Engineer: The binder covers a mostly helical surface on a histidine kinase from Actinomycetes, where small alanines and exposed aromatic rings lie among charged side chains.

The target sequence is MAAALSALIADSPVPVDLRVPDDTSVPAAVEAAAYFVVSEALTNAAKHAGAQRCEVTLAGTADGGLTVRVRDDGRGGADPDGAGLDGLRRRVEALDGILSVQSPAGGPTVLSAEFPCAS

The starting minibinder, 72 residues long, is MSIEERARKYGLENLSLEELIEKLKEFNRRLRELFDNYDPSNAEIIEELEGLMGRLIVIIEIKARRRAEAQQ

Predicted starting complex, target first:
């Protein structure tokens, strides 16, 4: 997962600080969803927030799940019902996950997806 | 059809690291389009893309590790 995310970030128009755990044992669908979440969040940061830097953090949870967090230093005010966020929410929720977006006016924007372990 | 059979169908295991990364980006773009224009009738195609992307991510990791080890 780290190599795929590193390649994704190398294409980012803004610098990204990436932190990925050395070892994840999550289903392939969760890995694909995490990649999709990061991809969409970076696109939103570049296109809509005017961000100059992003931080991407993935972390395993104690029960075997995965947390994905993307923070950008942009202007905030993101619309949670925007087209990209609709797809994001649908994808996360299809895996019984929870998508949280905090985007006050003036920033920062923090997008968080949490994927549970099985069940 | 298993994920391994789907990987062979698309020739994924024979691709270079760079080609695998481009394929992952292509599949991600297709997935974005399907979610931007979501239709429940596309559920099977969405699941197939997700499975292929997950397999790509694993193969990419394996090949990247082998490249790093060979450069030591």

How does it sit?

Analyst: Its second and third helices lie against the target. All the structures and binding effects here come from prediction, with no laboratory measurement behind them. Each step mutates the reference, meaning the best design so far.

Engineer: Is the binder predicted to be worse with Y38P and V58T?

Analyst: No, it binds about the same in the model. Proline in the binder's loop rests against target R90 as tyrosine does, and threonine, like valine, only grazes target E31. The starting design remains the reference.

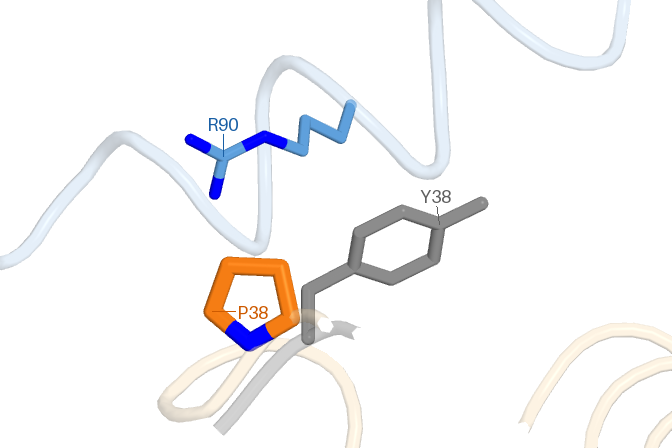
Y38P beside target R90, with the old side chain gray, the new one orange and target residues blue. Throughout, dashed lines are the polar contacts of just the one model drawn; the text goes by what most predictions agree on, which may be fewer bonds.

Engineer: Does F35V strengthen or weaken the predicted complex?

Analyst: It strengthens it, and becomes the reference. On the second helix, phenylalanine lies against target F36, G87, R90 and R91; valine keeps all but R90. Binder I46 now packs against R91, while binder E50 stops doing so but keeps its salt bridge. The smaller side chain may let this region settle more comfortably.

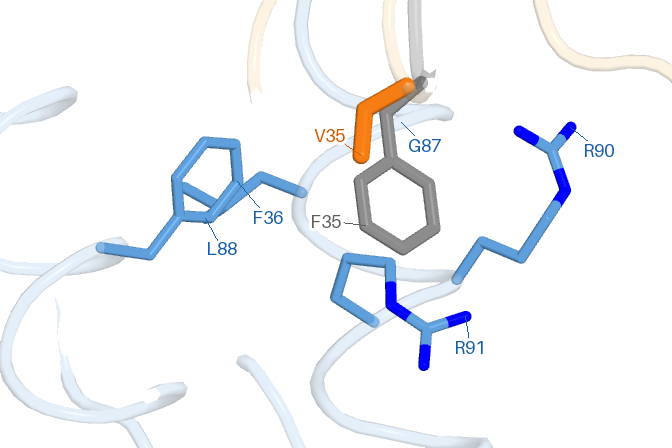
F35V among target F36, G87, L88, R90 and R91.

Engineer: Is Y38P alone predicted to bind more strongly?

Analyst: No, it appears comparable, so the reference stays. Proline preserves the packing on target R90, and binder V35 gains a backbone hydrogen bond to that arginine. The aromatic ring seems dispensable.

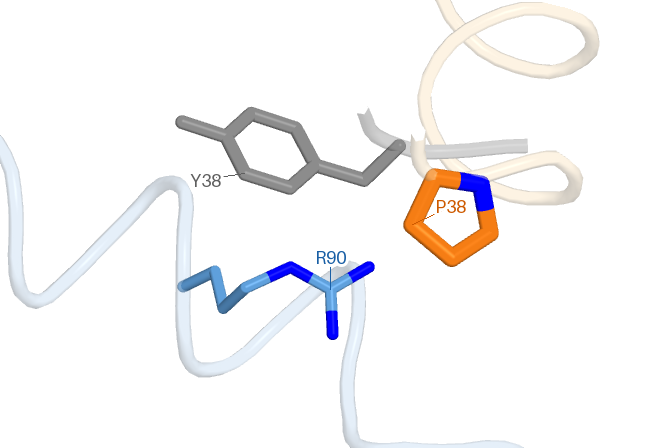
Y38P next to target R90.

Engineer: Does M1P make it a worse binder?

Analyst: No, predicted binding is about the same, and the mutation is dropped. Neither residue at the binder's N-terminus makes a lasting contact with the target.

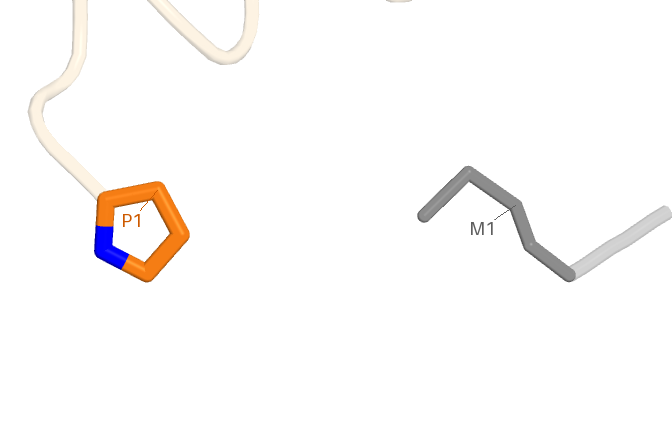
M1P, with the old binder laid onto the new pose and no target residue close enough to draw.

Engineer: Do G51S and E61P, both on the third helix, strengthen or weaken the complex?

Analyst: They weaken it greatly in the prediction, and are discarded. Binder E61 hydrogen-bonds to the backbone of target M1, A2 and A3. Proline loses those bonds and could distort its own helix, and binder I60 comes off target A4. Serine also loses glycine's faint touch on target A28, so the blame can't be divided.

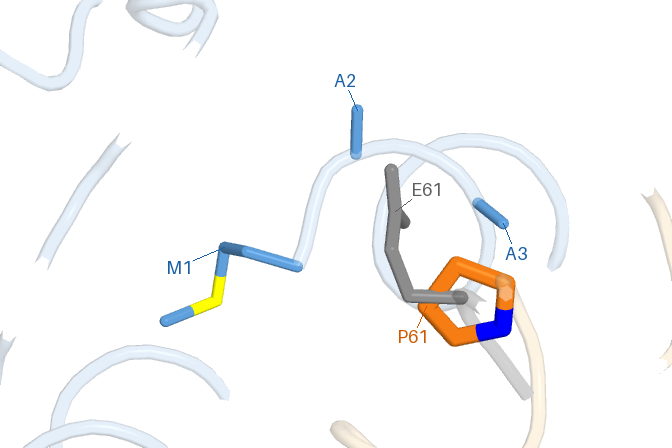
E61P facing target M1, A2 and A3.

Engineer: Is the variant with R32E and Y38L predicted to bind more strongly?

Analyst: No, it appears to bind more weakly, so the reference holds. R32, on the second helix, hydrogen-bonds to target S39 and forms a salt bridge with target E40. Glutamate loses both and puts a negative charge beside E40. Repulsion is a plausible cause, but leucine also barely reaches target R90, although the V35 backbone bonds to it.

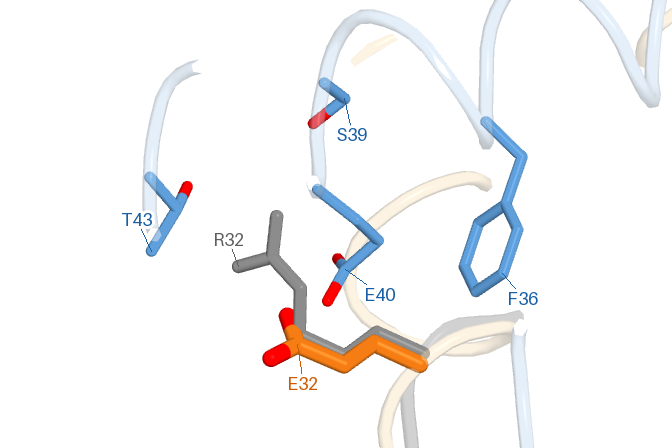
R32E near target F36, S39, E40 and T43.

Engineer: Is it a worse binder with K25L and L31F on the second helix?

Analyst: Yes, it is predicted to bind far worse, and neither is kept. Leucine trades lysine's salt bridge with target D11 for packing on A7 and D11, while phenylalanine still meets target F36. The pose shifts: binder I21 leaves target A7, and binder V35 leaves F36 and G87. New contacts, including a salt bridge from binder D36 to target K47, don't compensate. Either mutation could be responsible.

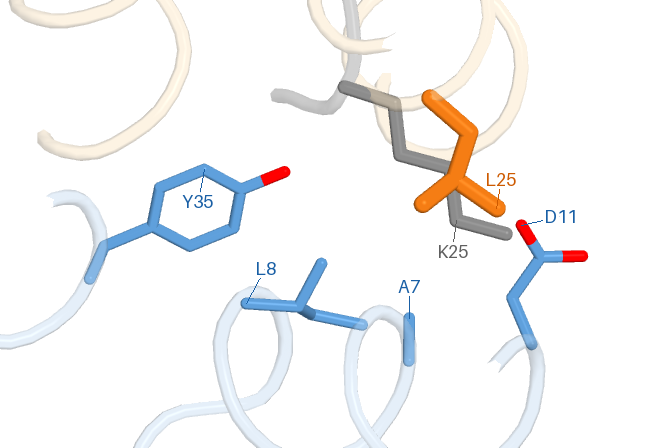
K25L near target A7, L8, D11 and Y35.

Engineer: Does E61Y strengthen or weaken the complex?

Analyst: It weakens the modelled complex greatly, and is rejected. Tyrosine only brushes target M1 and A3, the backbone hydrogen bonds disappear, and binder I60 loses target A4. Glutamate probably caps the start of the target's helix, where exposed amide groups welcome a carboxylate.

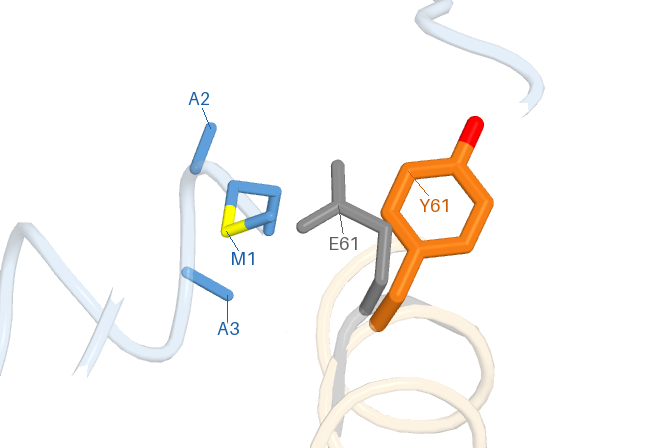
E61Y facing target M1, A2 and A3.

Engineer: Is R55H predicted to bind more strongly?

Analyst: No, it appears comparable, and the reference is unchanged. Either side chain at this third-helix position just skims target A28, so there seems little to gain or lose.

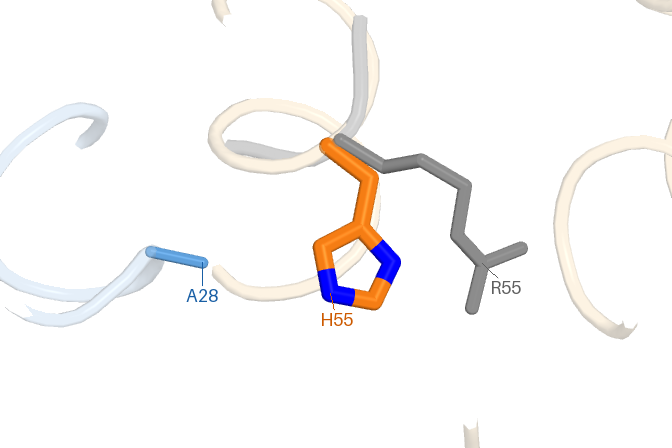
R55H beside target A28.

Engineer: Is the binder worse with I60V and E61I?

Analyst: Yes, it is predicted to be far worse, and both are dropped. In the reference, I60 packs on target A3 and A4 while E61 holds the neighboring backbone. Valine is shorter, and isoleucine's side chain cannot hydrogen-bond. The variant has no reliable pose, so its contacts can't be read.

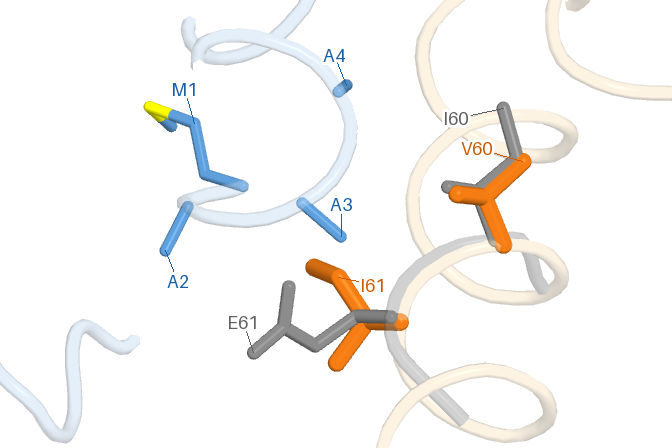
E61I and I60V near target M1, A2, A3 and A4, with the variant laid onto the earlier design's pose.

Engineer: Do R6K and V58R strengthen or weaken the complex?

Analyst: They strengthen it in the prediction, and both join F35V in the new reference. Position 6, on the first helix, has no steady target contact either way, and R58 grazes target E31 just as valine does. Opposite charges might attract there, but the contacts don't explain the gain, and neither mutation is tried alone.

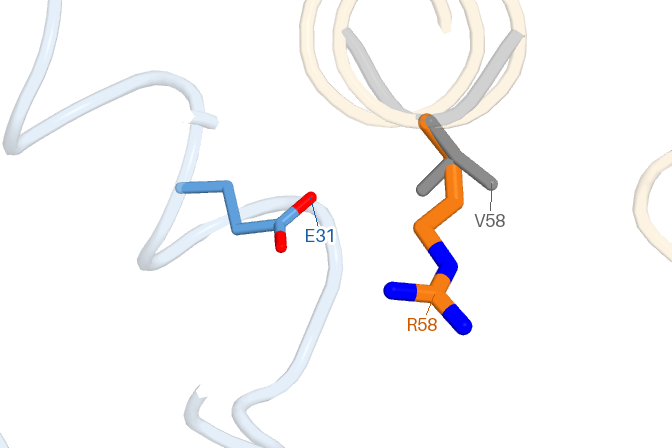
V58R beside target E31.

Engineer: Is N14D predicted to bind more strongly?

Analyst: No, it appears comparable, and isn't carried forward. This binder loop position makes no stable contact with the target, with or without the charge.

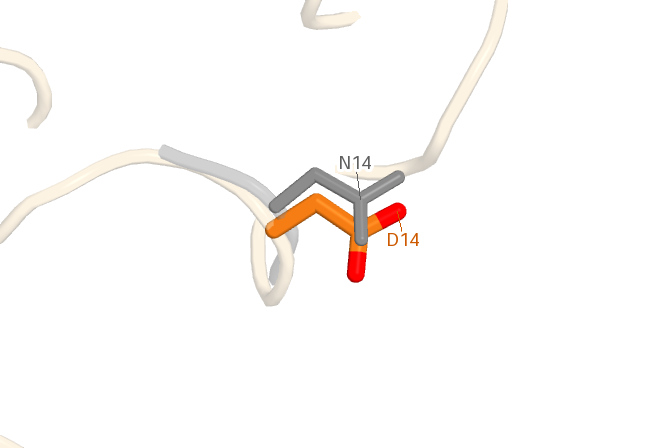
N14D, with no target residue close enough to draw.

Engineer: Does K9M leave a worse binder?

Analyst: No, computed binding is about the same, so lysine stays. Neither side chain engages the target steadily from this spot on the first helix.

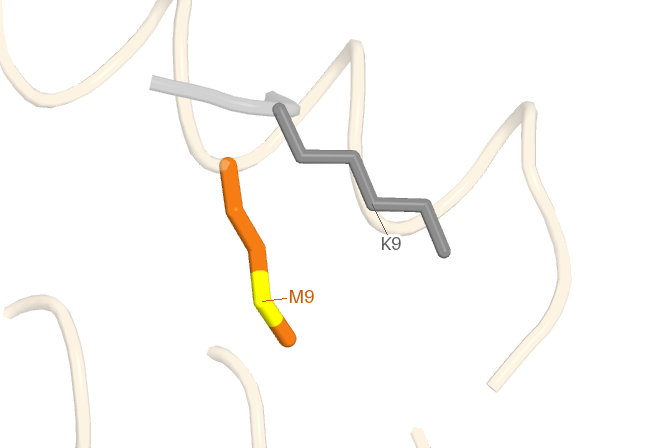
K9M, with the old binder laid onto the new pose and no target residue close enough to draw.

Engineer: On this reference, does E61Y strengthen or weaken the complex?

Analyst: It again weakens the predicted complex greatly, and is discarded. Tyrosine gives up the backbone hydrogen bonds for a glancing touch on target M1, and binder I60 leaves target A4. R6K and V58R don't cover that loss.

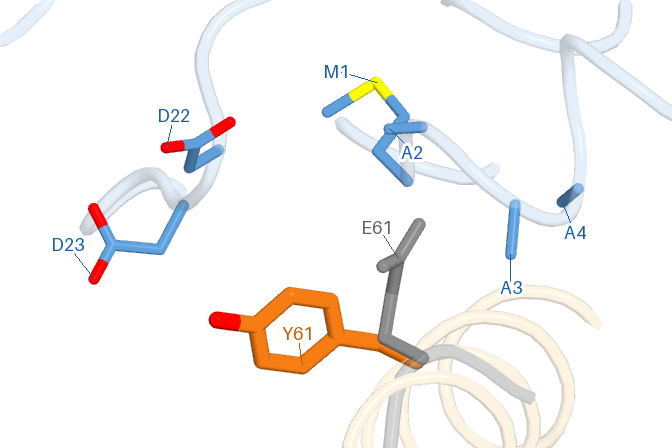
E61Y with target M1, A2, A3, A4, D22 and D23.

Engineer: Is N28H predicted to bind more strongly?

Analyst: No, it appears to bind more weakly, so asparagine stays. On the second helix, N28 packs against target Y35 and hydrogen-bonds to S39. Histidine keeps those contacts, adds packing on F36 and S39, and bonds to E40. Extra contacts don't account for a loss, though the ring may be too bulky here.

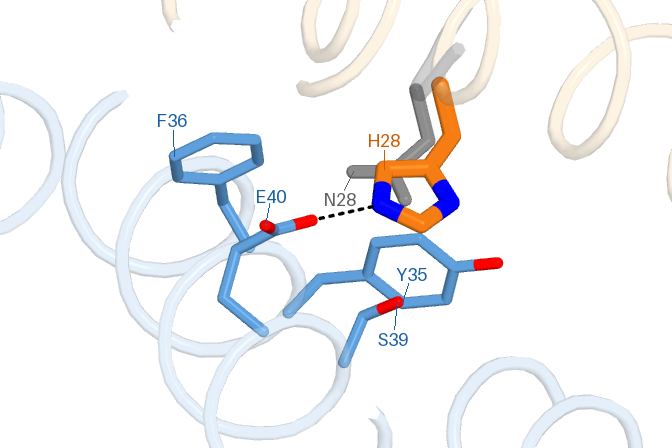
N28H among target Y35, F36, S39 and E40.

Engineer: Is the binder worse after V35F?

Analyst: Yes, it binds worse in the model, and valine is retained. Phenylalanine regains target R90, and binder E50 replaces I46 in packing on target R91. This reverses the earlier change in both contacts and outcome, supporting a preference for the smaller residue.

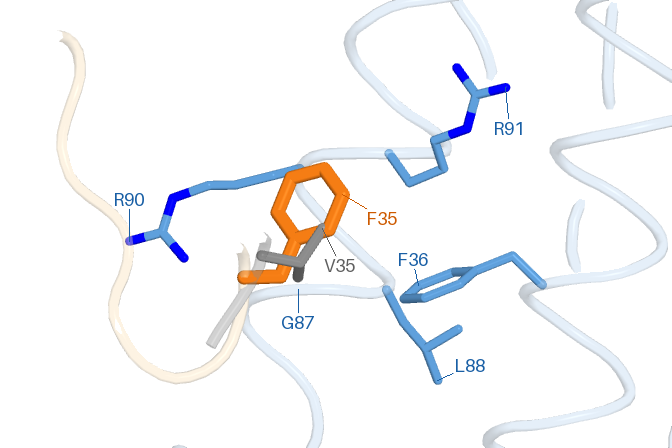
V35F among target F36, G87, L88, R90 and R91.

Engineer: Do Y38P and N42D strengthen or weaken the complex?

Analyst: They do neither in the prediction, so the reference stands. Proline again takes over tyrosine's packing on target R90, and the V35 backbone bond to R90 reappears. Position 42, on the third helix, has no lasting target contact in either form.

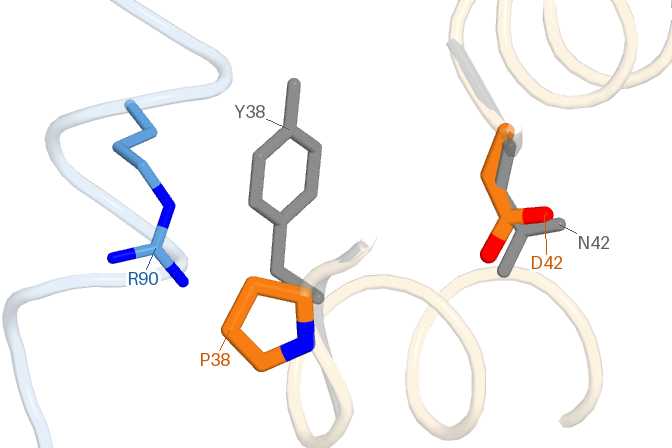
Y38P and N42D, with target R90.

Engineer: Is the variant with V35F and A64V predicted to bind more strongly?

Analyst: No, it appears to bind more weakly, and is dropped. Phenylalanine again adds target R90, with binder E50 replacing I46 against R91. On the third helix, V64 packs on target A3, which alanine barely reaches, but binder I60 loses target A4. V35F alone is already unfavorable, and A64V doesn't rescue it.

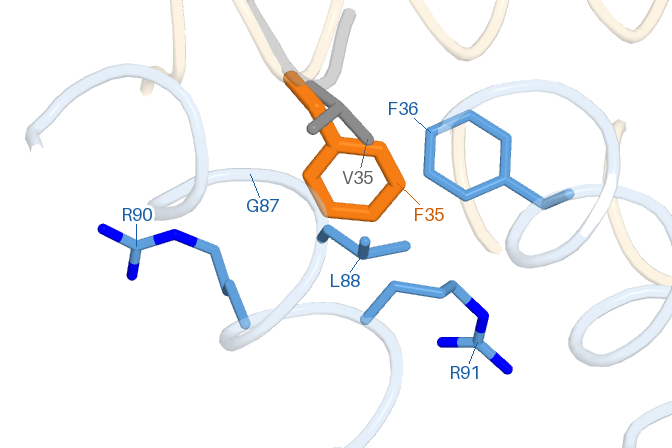
V35F with target F36, G87, L88, R90 and R91.

Engineer: Which design comes out best?

Analyst: The one carrying R6K, F35V and V58R. It is predicted to bind far better than the start, with a confidently modelled interface.

Its sequence is MSIEEKARKYGLENLSLEELIEKLKEFNRRLRELVDNYDPSNAEIIEELEGLMGRLIRIIEIKARRRAEAQQ

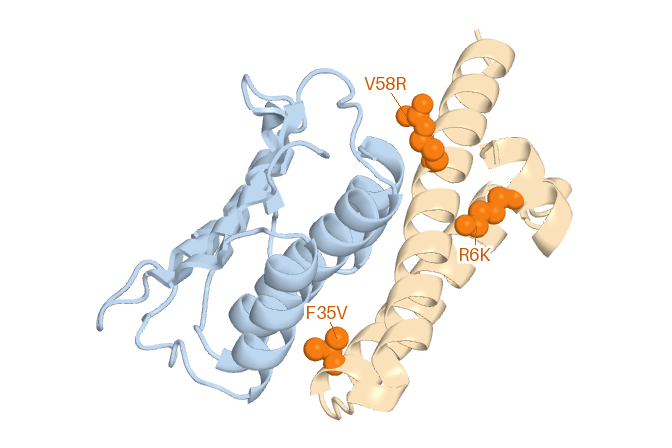
The whole final complex, with the target pale blue, the binder pale orange and side chains that differ from the start as orange spheres.

Engineer: So what does this target want from a binder?

Analyst: The predictions favor glutamate at binder position 61, bonded to the backbone of target M1, A2 and A3; every variant replacing it fares far worse. They favor compact valine over phenylalanine at 35, against target F36, G87 and R91, and asparagine over histidine at 28, beside target Y35 and S39.

They also favor keeping binder K25 and R32 opposite target D11 and E40, though that evidence comes from paired mutations, as does the support for K6 and R58. Binder I21, L24, L31, I46, I57 and I60 supply hydrophobic packing, and E50 pairs with target R91. Position 38 accepts tyrosine or proline. The predictions argue against losing the carboxylate at 61, putting a negative charge opposite target E40, and adding bulk at 28 or 35 merely to touch more of the target.